Substitutions in a minibinder against a Bacteroidota IPExxxVDY family protein

A tryptophan on a helix, with a tyrosine a turn away, marked the site on the target, an IPExxxVDY family protein from Bacteroidota. All structures and outcomes were computed rather than measured, so each statement about binding is a prediction from a modeled interface.

Target sequence: MGKPHKYSLTDIPSTCTLAFGILSDEQDYRLCWLLNKSFGLSLIRQPDLPVATAQAPQAQAFSCFESKGSADKPLCRLVSNRSREGLWLTEHRQLDYIMLIHPTDEPCAFTENLKKTLTMRIPEIRGLFGLDGKAFANLL

Starting 64-residue minibinder: MIEAIYQYIQLFPLEKQERARKLVQKLKEKGISSLESAKYFLRSAGEDFAEDIIDFLEDLLKEQ

Modelled complex:
Amino acid sequence: MGKPHKYSLTDIPSTCTLAFGILSDEQDYRLCWLLNKSFGLSLIRQPDLPVATAQAPQAQAFSCFESKGSADKPLCRLVSNRSREGLWLTEHRQLDYIMLIHPTDEPCAFTENLKKTLTMRIPEIRGLFGLDGKAFANLL
Amino acid sequence: MIEAIYQYIQLFPLEKQERARKLVQKLKEKGISSLESAKYFLRSAGEDFAEDIIDFLEDLLKEQ
Repeated sequence: MGKPHKYSLTDIPSTCTLAFGILSDEQDYRLCWLLNKSFGLSLIRQPDLPVATAQAPQAQAFSCFESKGSADKPLCRLVSNRSREGLWLTEHRQLDYIMLIHPTDEPCAFTENLKKTLTMRIPEIRGLFGLDGKAFANLL
Repeated sequence: MIEAIYQYIQLFPLEKQERARKLVQKLKEKGISSLESAKYFLRSAGEDFAEDIIDFLEDLLKEQ
């Protein structure tokens, strides 16, 4: 069980990223539509995310979608963990997508509701897996 | 109906978006407003994304 947050809202760095993996057999654009519909996001396809690995001589490209932040919703990104040539996060081979949320404040009611209800409201998502957000800080 | 399709197309692979937009513009120009007429038009276009748009429309209209 993780510790509750003990700092004031002003003590949380603005670059702190929440990250979690998604298990789903849906195509990326279909999953994004379901997320937009169910949670009022505005995910829009972006240029593929280039990722260089030690195994590949050139960066691999992973599909990427972004929903801009607003007063009551944080900036969110959805990135495929799979490309034509391989995996983005090889230590998490079972994950299909990575969702990144840049929280502006703790607590964010949108983020808490999303984490709590995601698989219930989108049955096409079979599971969620928490990830260390610090590993993704430079991608936002 | 038409505006919702344009929103869905923004999620498509980038190389398909322009073709999809043009197809939907033709749908709009013909004044097609019923689901059945839209399905007939989209299926006749021969595009690989046509059934995906049809599935989207069916889901959208079920939620009324």

The binder's first helix and the following loop lay against target Tyr29 and Trp33 and reached Arg45 in a target loop. Its fourth helix also covered both aromatic rings and formed salt bridges with target Arg30 and Lys37. All substitutions were made in the binder.

The first mutant had phenylalanine in place of Leu11, a first-helix residue that touched target Tyr29, Cys32, Trp33 and Phe65 and made a backbone hydrogen bond to Arg45. It ranked far lower than the starting design. The model could not place it reliably, perhaps because the ring was too bulky for this spot.

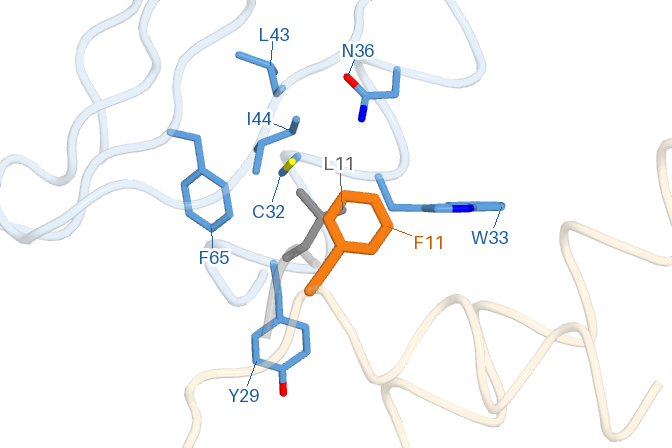
Phenylalanine (orange) in place of Leu11 (gray), with target residues including Tyr29, Cys32, Trp33 and Phe65 in blue. The close-ups each come from a single predicted structure, whose polar contacts are dashed; a bond that most other predictions lack is treated as absent in the text.

Serine in place of Asp59 altered the fourth-helix residue that formed the salt bridge with target Arg30. The substitution was predicted to be neutral and was not kept. Serine hydrogen-bonded to the same arginine, which may have compensated for the lost charge.

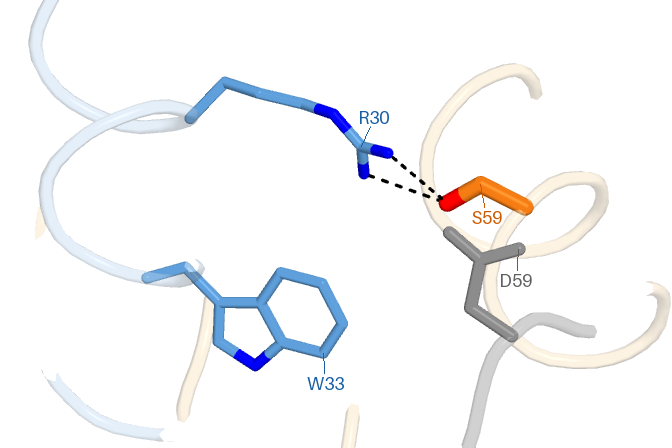
Serine in place of Asp59, beside target Arg30 and Trp33.

The next mutant combined isoleucine in place of Gln17, a second-helix residue that grazed target Arg45, with glutamate in place of Asp59, the partner of target Arg30. It was predicted to bind more weakly. Ile17 made no lasting contact, while Glu59 lay against target Trp33 without the salt bridge, and binder Tyr8 now touched target Arg30. Losing the polar link to that arginine may have mattered, but neither substitution was tested alone.

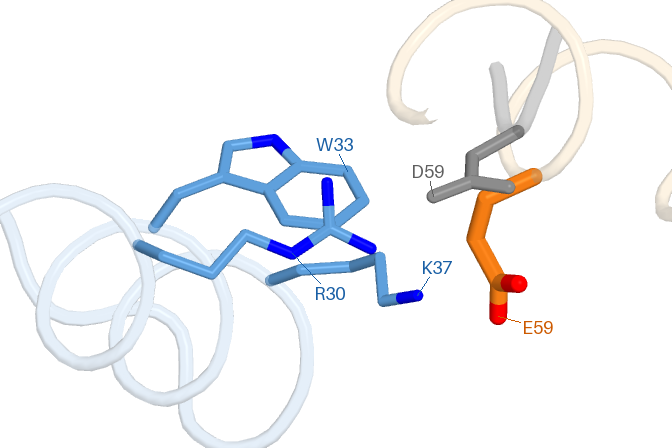
Glutamate in place of Asp59, with target Arg30, Trp33 and Lys37.

Asparagine in place of Leu11 put a polar side chain where leucine had met target Tyr29, Cys32, Trp33 and Phe65. This mutant ranked far higher and became the best design so far. Asn11 rested against target Tyr29, Ile44 and Phe65, kept the backbone bond, and added hydrogen bonds to the main chain of target Leu43 and Arg45. Elsewhere, binder Asp59 reached target Trp33 and binder Leu14 left target Arg45. An amide can both donate and accept hydrogen bonds, which probably suited the exposed backbone of the target loop.

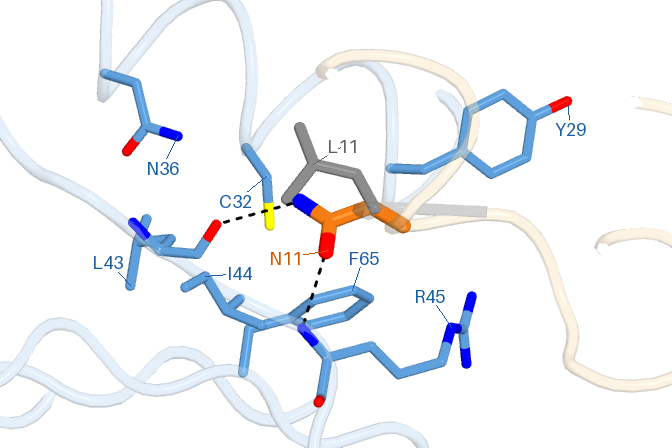
Asparagine in place of Leu11, with target residues including Tyr29, Leu43, Ile44, Arg45 and Phe65.

Tyrosine in place of Asn11, which bonded to that loop, was then paired with glutamine in place of Pro13, a binder loop residue resting on target Tyr29. By the model, the mutant was much less likely to bind. No dependable arrangement emerged. Crowding at position 11 or a looser binder loop could have been responsible.

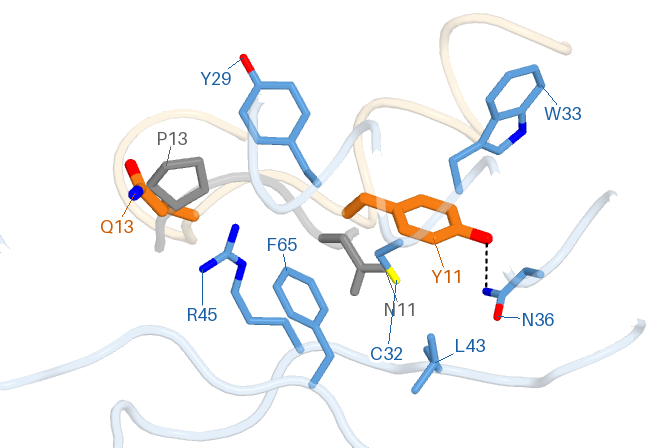
Tyrosine in place of Asn11 and glutamine in place of Pro13, near target Tyr29, Trp33, Arg45 and Phe65.

Threonine in place of Ser34 changed a loop residue with no regular target contact. The ranking hardly moved, and serine was retained. Threonine likewise stayed clear of the interface.

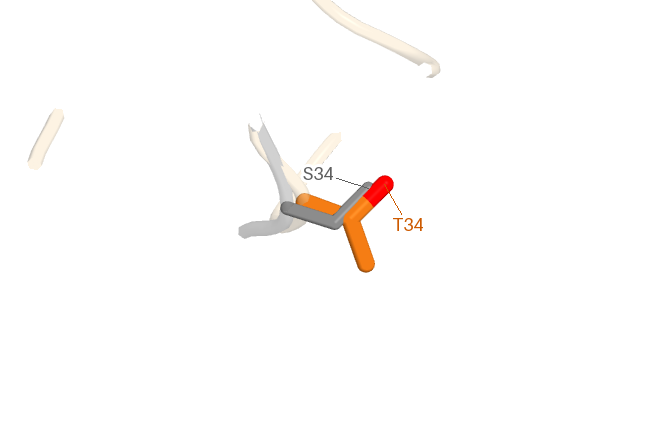
Threonine in place of Ser34, with no target residue close enough to show.

Phenylalanine in place of Tyr8 removed the hydroxyl from a first-helix ring lying against target Tyr29, Arg30 and Trp33. The substitution was predicted to be deleterious. Phenylalanine touched the same residues, so the contacts did not explain the loss.

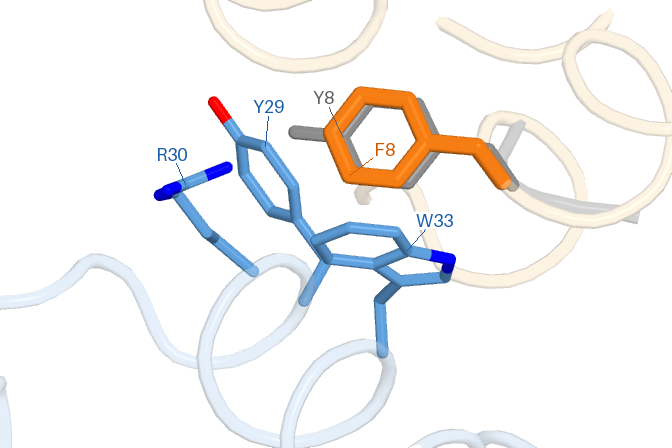
Phenylalanine in place of Tyr8, with target Tyr29, Arg30 and Trp33.

Glutamate in place of Asn11 replaced the amide bonded to the backbone of target Leu43 and Arg45. The mutant was expected to be a much weaker binder. Glu11 held on to target Ile44 and Arg45 but lost Leu43, Tyr29 and Phe65. Binder Pro13 reached target Arg45, and binder Asp55 came near the similarly charged target Glu26. Glutamate is longer and its carboxylate cannot donate a hydrogen bond, which probably spoiled the match with the loop.

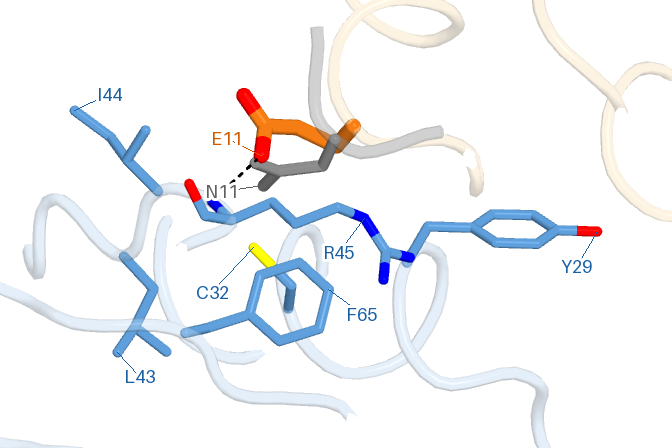
Glutamate in place of Asn11, near target Tyr29, Leu43, Ile44 and Arg45.

Lysine in place of Gln17 put a positive charge where glutamine had brushed target Arg45. Predicted binding was about the same, and the substitution was dropped. Lys17 had no persistent partner, consistent with a peripheral position, though binder Pro13 gained contact with target Arg45.

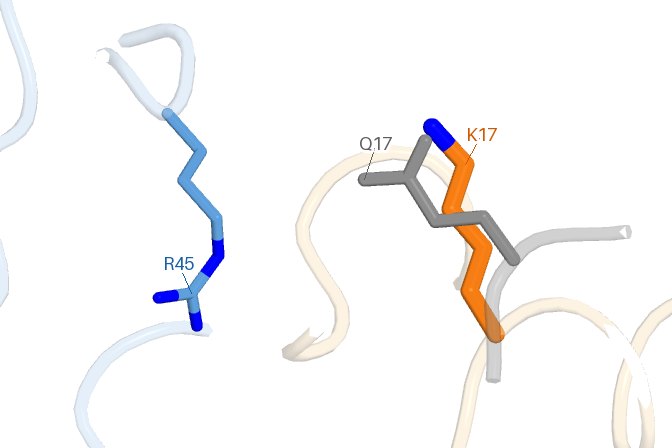
Lysine in place of Gln17, with target Arg45.

Tyrosine in place of Asn11 was next tested alone, at the position bonded to target Leu43 and Arg45. It ranked far below the best design so far. The complex could not be modeled with confidence, so tyrosine was enough to cause this without the Pro13 substitution. As with phenylalanine here, bulk was the likely cause.

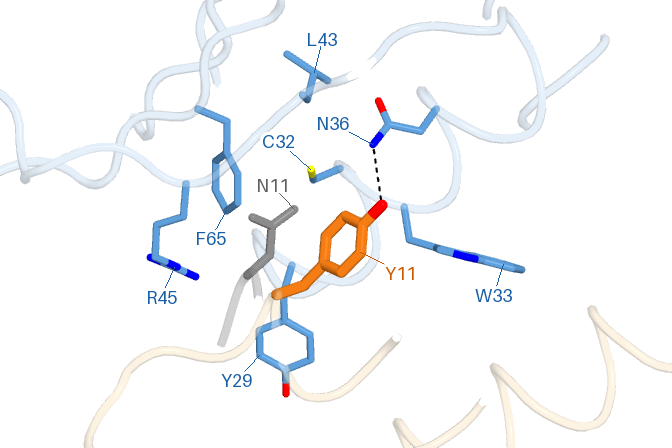
Tyrosine in place of Asn11, near target Tyr29, Leu43, Arg45 and Phe65.

Valine in place of Phe56 shrank a fourth-helix side chain that leaned on target Trp33. The mutant was predicted to bind more tightly and was carried forward. Val56 still met the tryptophan, which now also touched binder Ala4 and hydrogen-bonded to binder Asp59. The smaller side chain may have let both helices settle around the indole ring.

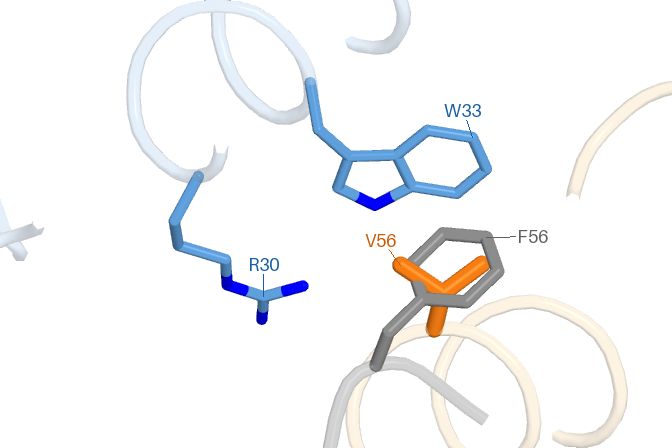
Valine in place of Phe56, beside target Arg30 and Trp33.

Arginine in place of Gln10 changed a first-helix residue in marginal contact with target Arg45. It was predicted to be neutral and was not adopted. Arginine also only skimmed that residue, probably too lightly to matter.

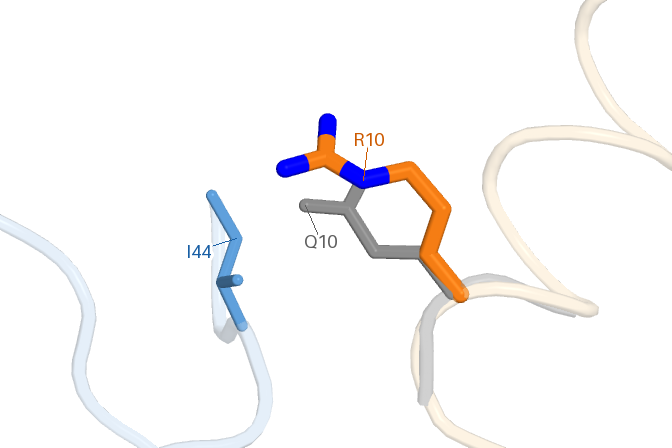
Arginine in place of Gln10, with target Ile44.

Glutamate in place of Gln25 added a charge at a second-helix position outside the interface. The mutant ranked about level with the best design so far, which was retained. Glu25 found no stable target partner either.

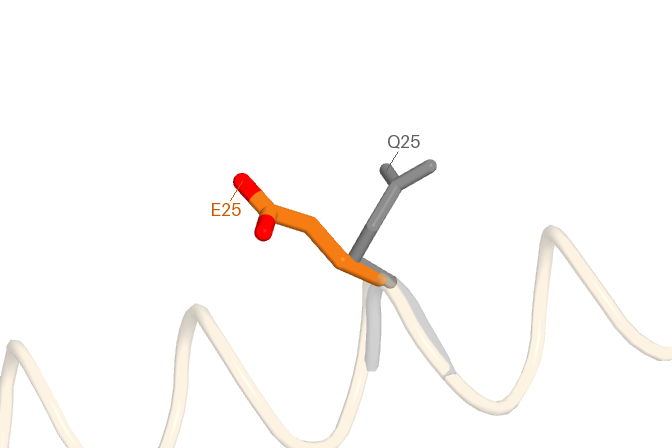
Glutamate in place of Gln25, with no target residue near enough to draw.

The same glutamate in place of Gln25 was then combined with glutamate in place of Ala4, a first-helix residue touching target Trp33. The pair was predicted to be beneficial, and both were kept. Glu4 lay against the tryptophan, while Glu25 remained off the interface. Because Glu25 alone had been neutral, the gain probably came from Glu4. Its longer chain might cover more of the ring, although no new partner appeared to explain the result.

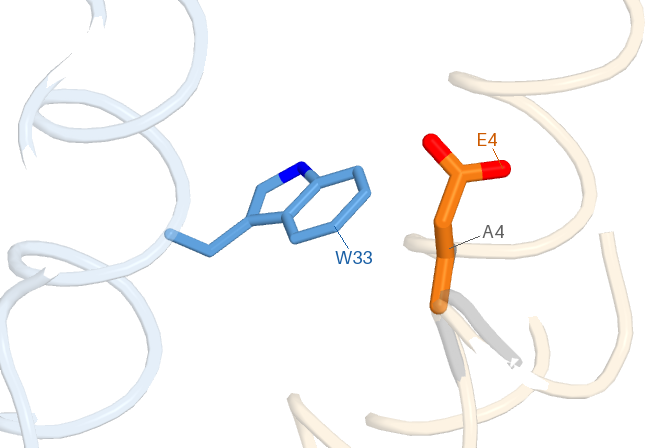
Glutamate in place of Ala4, beside target Trp33.

Alanine in place of Phe12 shortened a loop residue that touched target Tyr29 and bonded through its backbone to target Arg45. The mutant was predicted to bind far more weakly. Both contacts persisted, and binder Asp59 additionally touched target Lys37, so the contacts offered no clear cause. The ring may have buried more surface or braced the binder's loop.

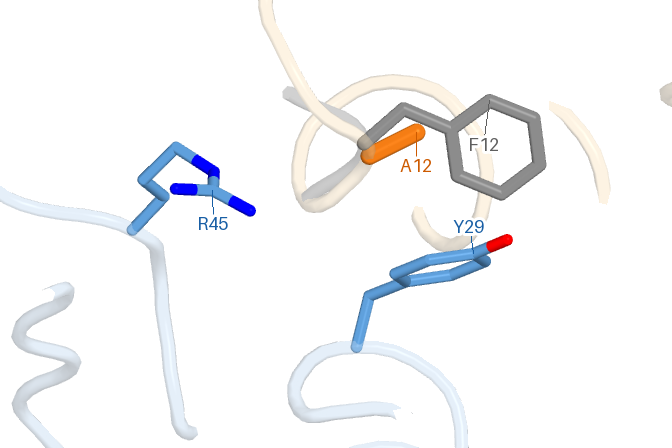
Alanine in place of Phe12, with target Tyr29 and Arg45.

Aspartate in place of Leu60 changed a fourth-helix residue resting on target Trp33. This mutant ranked lower. Asp60 made no lasting target contact, and the neighboring charges changed partners. Binder Asp59 gave up its bonds to target Arg30 and Trp33 to pair with target Lys37, binder Asp55 took over the arginine, and binder Glu63 lost its salt bridge. Leucine's hydrophobic contact had probably helped position the helix.

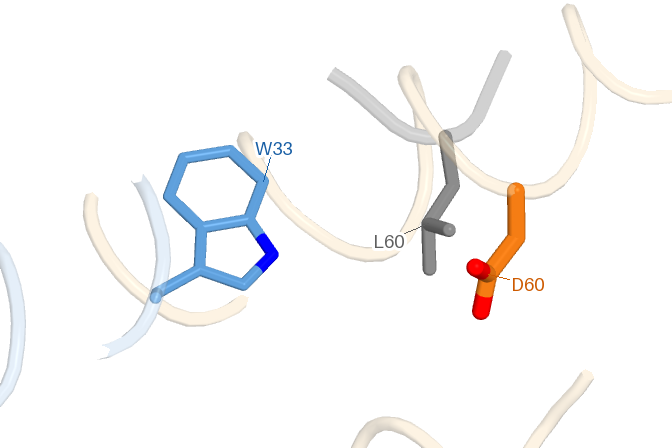
Aspartate in place of Leu60, beside target Trp33.

Tyrosine in place of Asn11 was revisited with Glu4, Glu25 and Val56 present, again replacing the amide bonded to target Leu43 and Arg45. The model rated it far less likely to bind. Its placement on the target was uncertain, suggesting that the intervening substitutions had made no room for a ring.

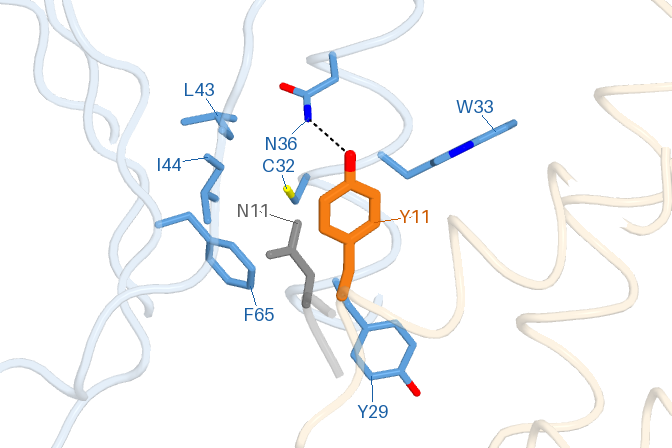
Tyrosine in place of Asn11, near target Tyr29, Trp33, Leu43, Ile44 and Phe65.

The best design overall had glutamate in place of Ala4, asparagine in place of Leu11, glutamate in place of Gln25 and valine in place of Phe56. It ranked far higher than the starting design, and its interface was predicted with confidence.

Final sequence: MIEEIYQYIQNFPLEKQERARKLVEKLKEKGISSLESAKYFLRSAGEDFAEDIIDVLEDLLKEQ

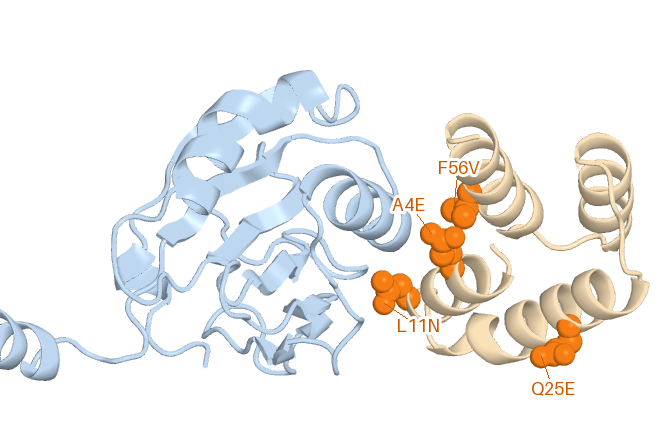
The final complex, with the target pale blue, the binder pale orange and side chains that differ from the start as orange spheres.

The predictions most clearly favored a small amide at binder position 11, able to hydrogen-bond to the backbone of target Leu43 and Arg45. Around target Trp33, they favored compact valine at binder position 56, hydrophobic leucine at 60 and probably glutamate at 4. Against target Tyr29, they preferred tyrosine to phenylalanine at binder position 8 and an aromatic ring to alanine at 12. Binder position 59 appeared to need a short polar partner for target Arg30. Binder Pro13 and Asp52 also met target Tyr29, and binder Glu63 paired with target Lys37, but their individual contributions were untested. Single substitutions at peripheral binder positions 10, 17, 25 and 34 made little difference. The predictions argued against an aromatic ring or glutamate at position 11, a truncated side chain at 12 and aspartate at 60.